User: The target is a DUF6314 domain-containing protein from Rhodobacterales: MNPQDFLGQWQVSRVIEDALTYKTATFSGRAEISDQGDCWLYAEAGHLQMQGAKPMVAERRYLWRAQECSVDIFFEDGRFFHRLELQATTQAAHWCDPDQYDVAYDFSDWPRWRSTWFVAGPKKKYVLKTQYSLAQ

The starting design is a 72-residue minibinder: MYLEFIHDYFKGTVSVYLGDAKKGTKRLLKTYSIEDFKERAKSDENYGDLLKAIMLIDADGPLIFRTALPNN

Here is the predicted structure of the unmutated complex.
């Protein structure tokens, strides 16, 4: 697969499992990955549903810089987040003291792809599983 | 009218904006430290729900949340 294969619109389905409270949350929405010239914009928007709460609109954005065999992912303010290697399965990590963020990507069922984040720190412990599919 | 909340994990802040969808404008009302936001959340259900969302899912950087205001 090539970095350009990410460009376009994606259906996003996410489950968030909190190991400290044993509660779950879900997110359903869309992500657009678009070429902005100097870099690409990842823009995600949808509805977050927590147990016992009303749904909320939630949005987030990242900057993507495509390379030949990888994508560098940045927060909107330009700080480096992590690198996504373009292979069937790959792993990356991000340290944001005092929290550890580990991610596994799975591209083996392209154009369906997944990410799983494991987050652990003194006040956090959760797993975030996201599935992407082509938007209709 | 709506409220928009932006959590900045690195600064440990929550900024609250008042938005007007008809005018396409928004104005910063206040920036809380996360500690002050927790205290504010004890007395306001919408802030309490937002605090729960922040504590649960702020894995990947800033999150933007919106809630409709009732008629002032």
């Amino acid at each position: 697969m090539n970095p350009q294969d990410f460009l376009g619109q994606w259906q996003v389905s996410r489950v968030i499992e909190d190991a400290l409270t044993y509660k779950t949350a879900t997110f359903s929405g869309r992500a657009e990955i678009s070429d902005q010239g100097d870099c690409w914009l990842y823009a995600e928007a949808g509805h977050l549903q927590m147990q016992g709460a009303k749904p909320m609109v939630a949005e987030r954005r990242y900057l993507w810089r495509a390379q030949e065999c990888s994508v560098d992912i940045f927060f909107e303010d330009g700080r480096f987040f992590h690198r996504l290697e373009l292979q069937a399965t790959t792993q990356a990590a991000h340290w944001c003291d005092p929290d550890q963020y580990d991610v596994a990507y799975d591209f083996s069922d392209w154009p369906r792809w997944r990410s799983t984040w494991f987050v652990a720190g003194p006040k956090k412990k959760y797993v975030l599983k996201t599935q992407y599919s082509l938007a209709q | 009218m709506y409220l928009e909340f932006i959590h900045d994990y690195f600064k440990g802040t929550v900024s609250v904006y008042l938005g007007d969808a008809k005018k396409g404008t928004k104005r910063l009302l206040k920036t809380y430290s996360i500690e002050d936001f927790k205290e504010r959340a004890k007395s306001d259900e919408n802030y309490g729900d937002l605090l729960k969302a922040i504590m649960l899912i702020d894995a990947d950087g800033p999150l933007i949340f919106r809630t409709a205001l009732p008629n002032n």

How does it sit?

Expert: Its second helix lies against target I16, M50 and M56. The following loop reaches target Y101 and Y126, its fourth strand meets target A58, E59 and R60, and an early loop touches target F75, R79 and C96. All structures and binding effects here are computed, not measured.

User: What do the binder edits F10Y and D58F do?

Expert: Binder F10 rests on target F75 and R79, and D58 has a backbone hydrogen bond with target Y101. The variant ranks about the same, so the start is kept. In a shifted pose, Y10 hydrogen-bonds to target R79 but leaves F75, while F58 lies against target Y101 and L128. Gains and losses may cancel.

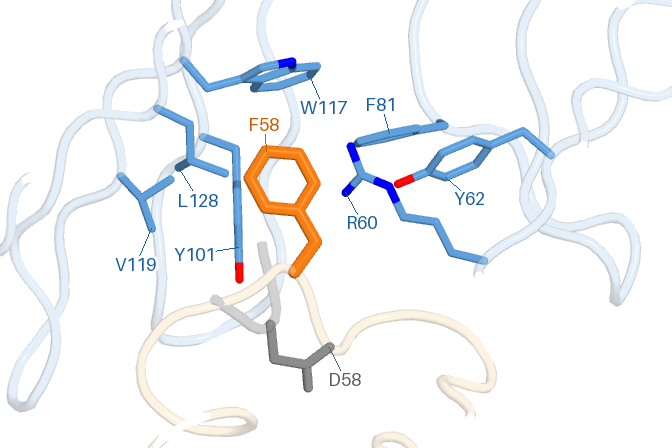
D58F near target Y101 and L128, with the old side chain gray, the new one orange and target residues blue. The close-ups each come from a single predicted structure, whose polar contacts are dashed; the discussion ignores those that don't recur across predictions.

User: What about D49R with L56R?

Expert: On the binder's helix, D49 grazes target M50, A53 and M56, while L56 sits against target I16 and M50. Predicted binding is weaker. No reliable pose emerges, though arginine plausibly suits that nonpolar patch poorly.

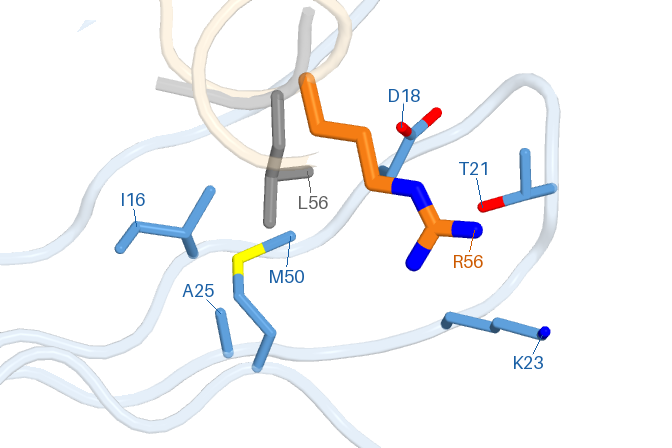
L56R beside target I16, D18 and M50.

User: And D49G with L56S?

Expert: These replace the same lightly touching aspartate and packed leucine. This variant also ranks lower than the start, with no dependable pose. Serine may give up hydrophobic contact and glycine may loosen the helix, but their effects cannot be separated.

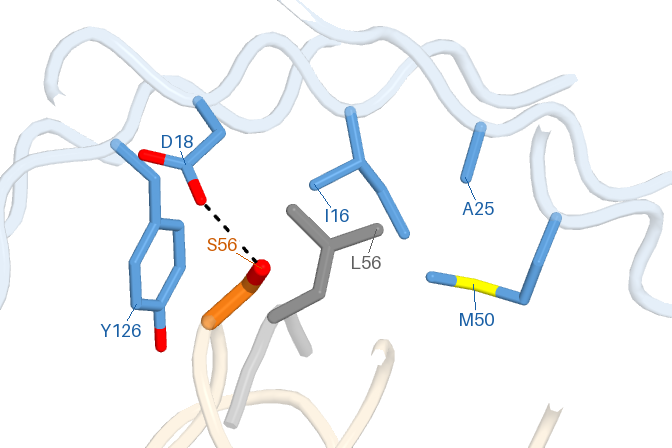
L56S beside target I16, A25 and M50.

User: How do Y9D and D60M fare?

Expert: Binder Y9 touches target C96, and D60, in the other loop, forms a salt bridge with target R60. Predicted binding is essentially unchanged, and neither edit is kept. D9 hardly reaches C96, while M60 nestles against target F81, Y101 and W117, perhaps offsetting the lost contacts.

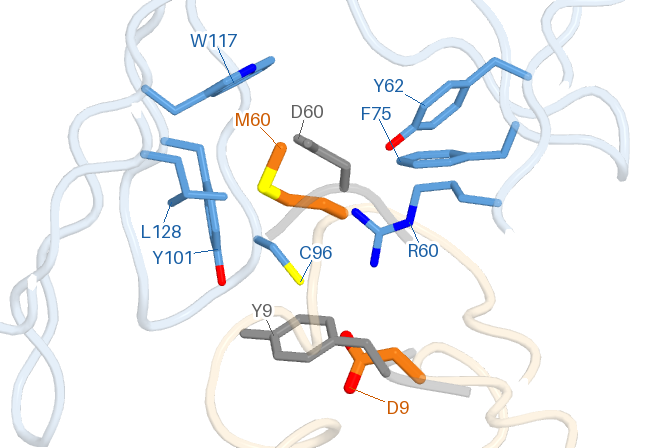
D60M and Y9D among target R60, C96, Y101 and W117.

User: What happens with A53V and R66I?

Expert: Binder A53 faces target M50 and M56 from the helix, and R66 pairs with target E59 from the strand. The variant is predicted to bind worse, and its placement is uncertain. Isoleucine cannot form the salt bridge and valine is a poor helix former, so either could contribute.

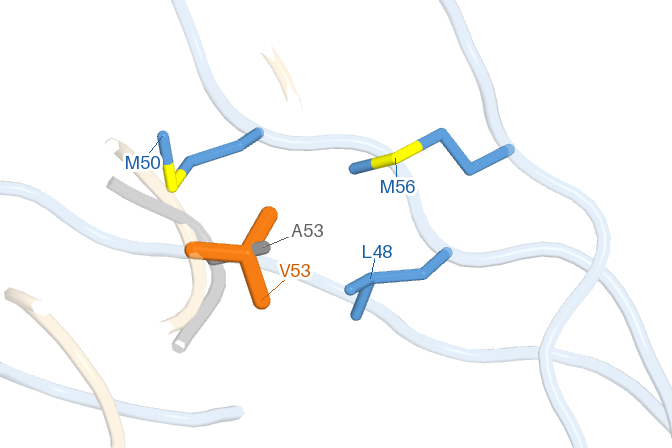
A53V near target L48, M50 and M56.

User: And F10R with A53L?

Expert: These replace the ring on target F75 and R79 and the methyl group on target M50 and M56. The ranking hardly moves, so the start stays. The pose shifts, and L53 adds contact with target L48, but R10 puts a positive charge near target R79, possibly cancelling that gain.

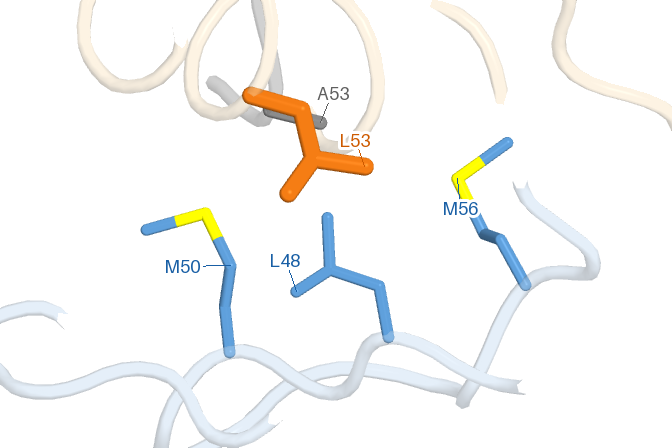
A53L near target L48, M50 and M56.

User: What does A59P do alone?

Expert: Binder A59, in the loop after the helix, touches target Y126. Predicted binding is similar, and the edit is dropped. P59 meets target F81 and Y101 in a shifted pose, but binder D58 loses its backbone bond with Y101, suggesting an even trade.

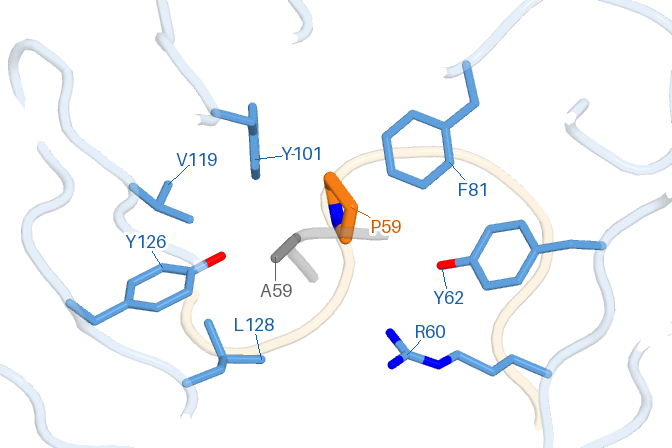
A59P among target F81, Y101 and Y126.

User: And Y9I?

Expert: Binder Y9 leans on target C96. With isoleucine, the design ranks lower. It cannot be placed reliably, so contacts offer no explanation.

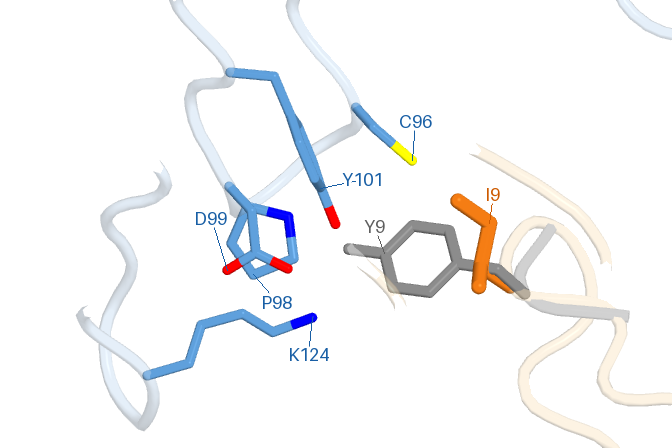
Y9I near target C96, D99 and K124.

User: What about A53Y?

Expert: The binder's small alanine touches target M50 and M56. This variant is predicted to bind far better and becomes the best design so far. Y53 spreads across target L48, Q49, M50, A53 and M56, and hydrogen-bonds to the backbone of target L48, M50 and K54. Binder N46 and D49 also gain hydrogen bonds with target K54. The ring probably fills nonpolar space while its hydroxyl secures the neighboring backbone.

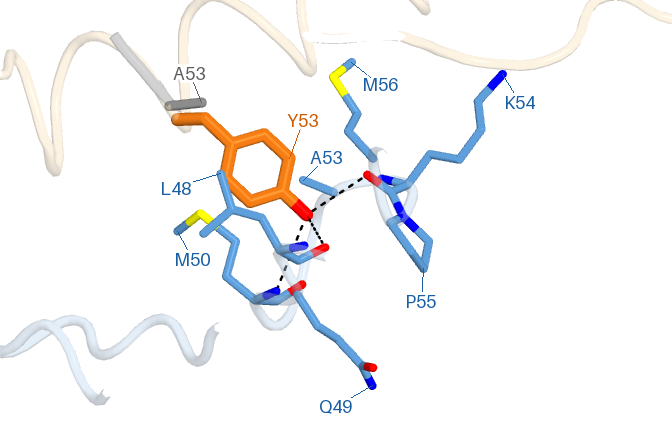
A53Y among target L48, M50, K54 and M56.

User: On that design, what does R66Y do?

Expert: Binder R66 pairs backbone to backbone with target V57 and forms a salt bridge with target E59. Predicted binding is weaker, so arginine stays. Y66 keeps the backbone pairing and hydrogen-bonds to E59, while binder T67 loses touch with target M56. A neutral hydrogen bond seems a poor substitute for the charge pair.

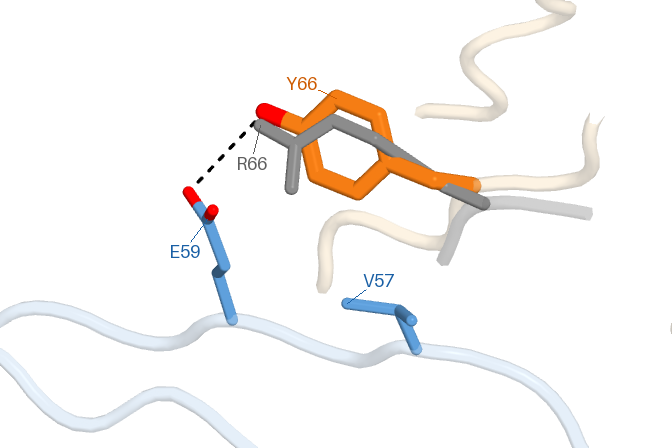
R66Y beside target V57 and E59.

User: How about A59M with P62I?

Expert: Binder A59 now only brushes target Y101 and Y126, and P62, on the strand, scarcely meets target R60. The variant ranks higher, and both edits carry forward. M59 lies against target Y101 and makes a backbone hydrogen bond with Y126, while I62 stays peripheral. Binder D60 also gains a salt bridge with target R79. Fuller loop packing or a more regular strand without proline could be responsible.

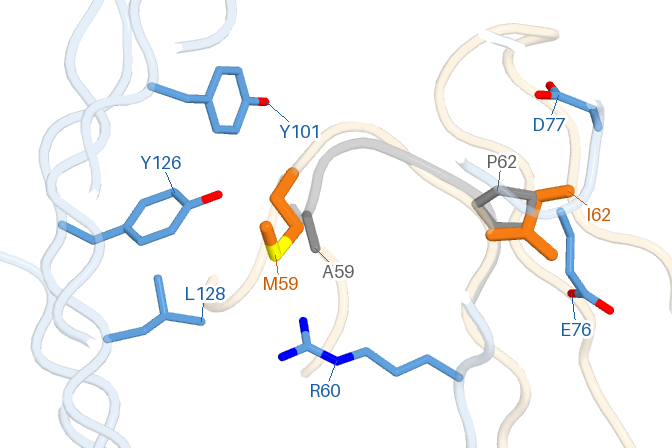
A59M and P62I near target R60, E76, Y101 and Y126.

User: And Y53L?

Expert: Binder Y53 covers the patch around target L48, M50 and M56 and bonds to the nearby backbone. The leucine variant is predicted to bind worse, so tyrosine remains. L53 still touches those residues but makes no such hydrogen bonds, which suggests that hydrophobic contact alone cannot match tyrosine's reach and hydroxyl.

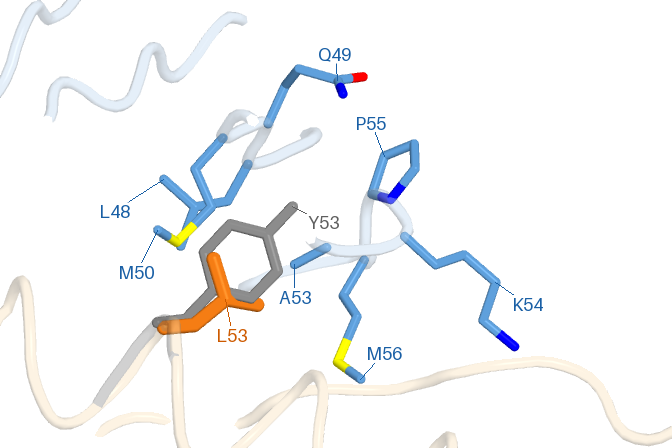
Y53L among target L48, M50, K54 and M56.

User: What comes of L50A and D60P?

Expert: Binder L50, on the helix, touches target M56. D60 contacts target F75, C96 and Y101, with a salt bridge to R79 and hydrogen bonds involving H94 and Y101. Predicted binding is stronger, making this the best design so far. A50 still reaches M56, and P60 rests on F75 and Y101 without those polar links. Binder F10 regains target F75, and D58 bonds with target Y101 again. Proline may steady the loop against these aromatic rings, but neither edit is tested alone.

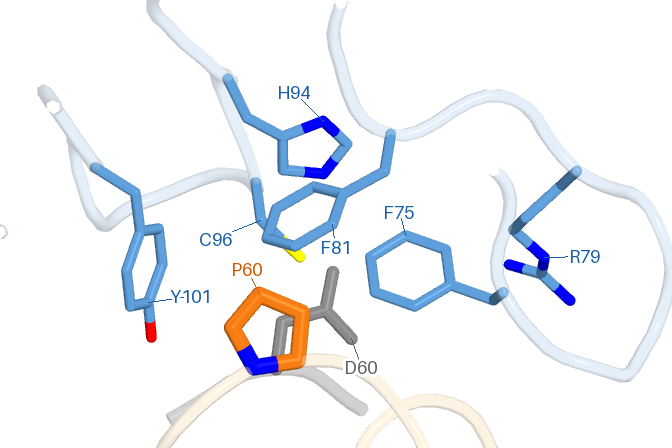
D60P among target F75, R79, H94 and Y101.

User: What about D58P with R66K?

Expert: Binder D58 has backbone hydrogen bonds with target Y101, K124 and Y126, plus a salt bridge to K124. R66 engages target V57 and E59. The variant ranks about level and is not kept. K66 preserves arginine's contacts. P58 retains the Y101 bond and meets target V119, Y126 and L128, so packing may compensate for lost polar links.

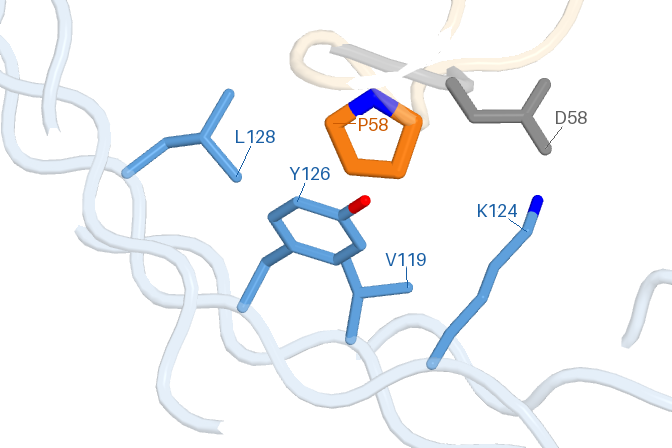
D58P near target V119, K124, Y126 and L128.

User: And F10L?

Expert: Binder F10 lies against target F75 and R79. The variant ranks lower, so phenylalanine stays. L10 keeps only R79, and binder R66 loses its packing against target V57. Losing F75 may matter, although the earlier tyrosine and arginine variants lose it without a net penalty, alongside other edits and in shifted poses.

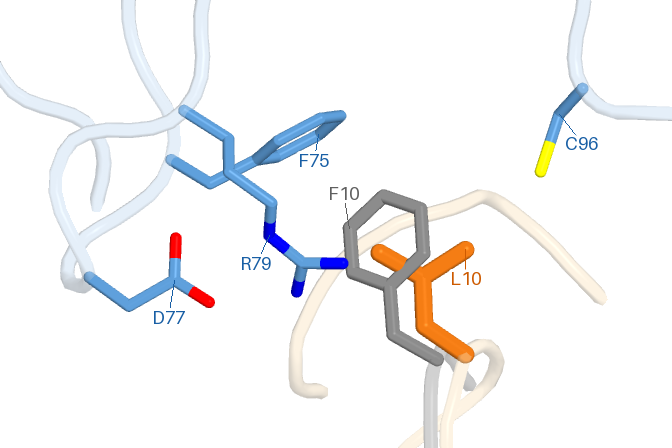
F10L beside target F75 and R79.

User: What does D58Q do?

Expert: Binder D58 has its salt bridge to target K124 and backbone bonds with target Y101, K124 and Y126. Predicted binding barely changes, and aspartate is retained. Q58 keeps the backbone bonds with Y101 and Y126 and hydrogen-bonds to K124, so the charge appears dispensable.

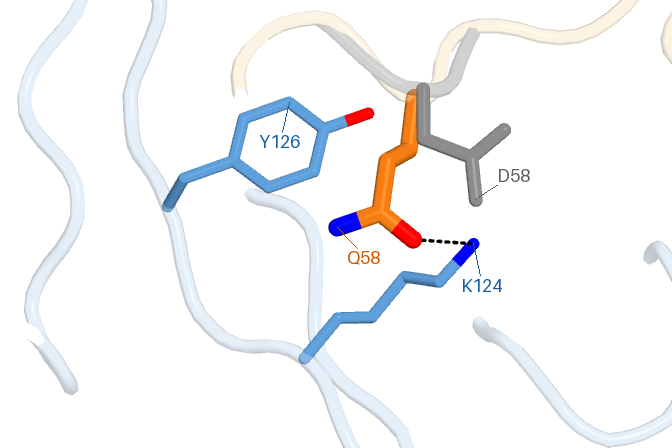
D58Q beside target K124 and Y126.

User: Which design is best overall?

Expert: The one carrying L50A, A53Y, A59M, D60P and P62I. It is predicted to bind far better than the start, with a confidently modelled interface: MYLEFIHDYFKGTVSVYLGDAKKGTKRLLKTYSIEDFKERAKSDENYGDALKYIMLIDMPGILIFRTALPNN

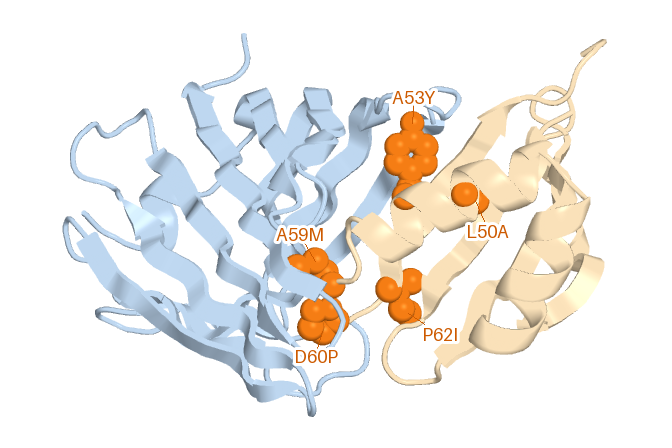
The final complex, with the target pale blue, the binder pale orange and side chains that differ from the start as orange spheres.

User: What does this target want from a binder?

Expert: Above all, the predictions favor tyrosine at binder position 53, covering target L48, M50 and M56 while bonding to nearby backbone. Binder L56 and I57 extend that nonpolar contact to target I16. The binder's strand pairs with the backbone of target V57 and E59, and a positive side chain at 66 appears to suit E59.

In the binder's loops, the predictions favor keeping Y9 and F10 against target C96, F75 and R79. Binder M59 and P60 suit the aromatic surface around target Y101, though each arrives with a partner edit. Position 58 tolerates varied side chains. The predictions argue against swapping the binder's rings at 9, 10 or 53 for branched aliphatic side chains, against removing the charge at 66 and, less certainly, against polar residues at 56.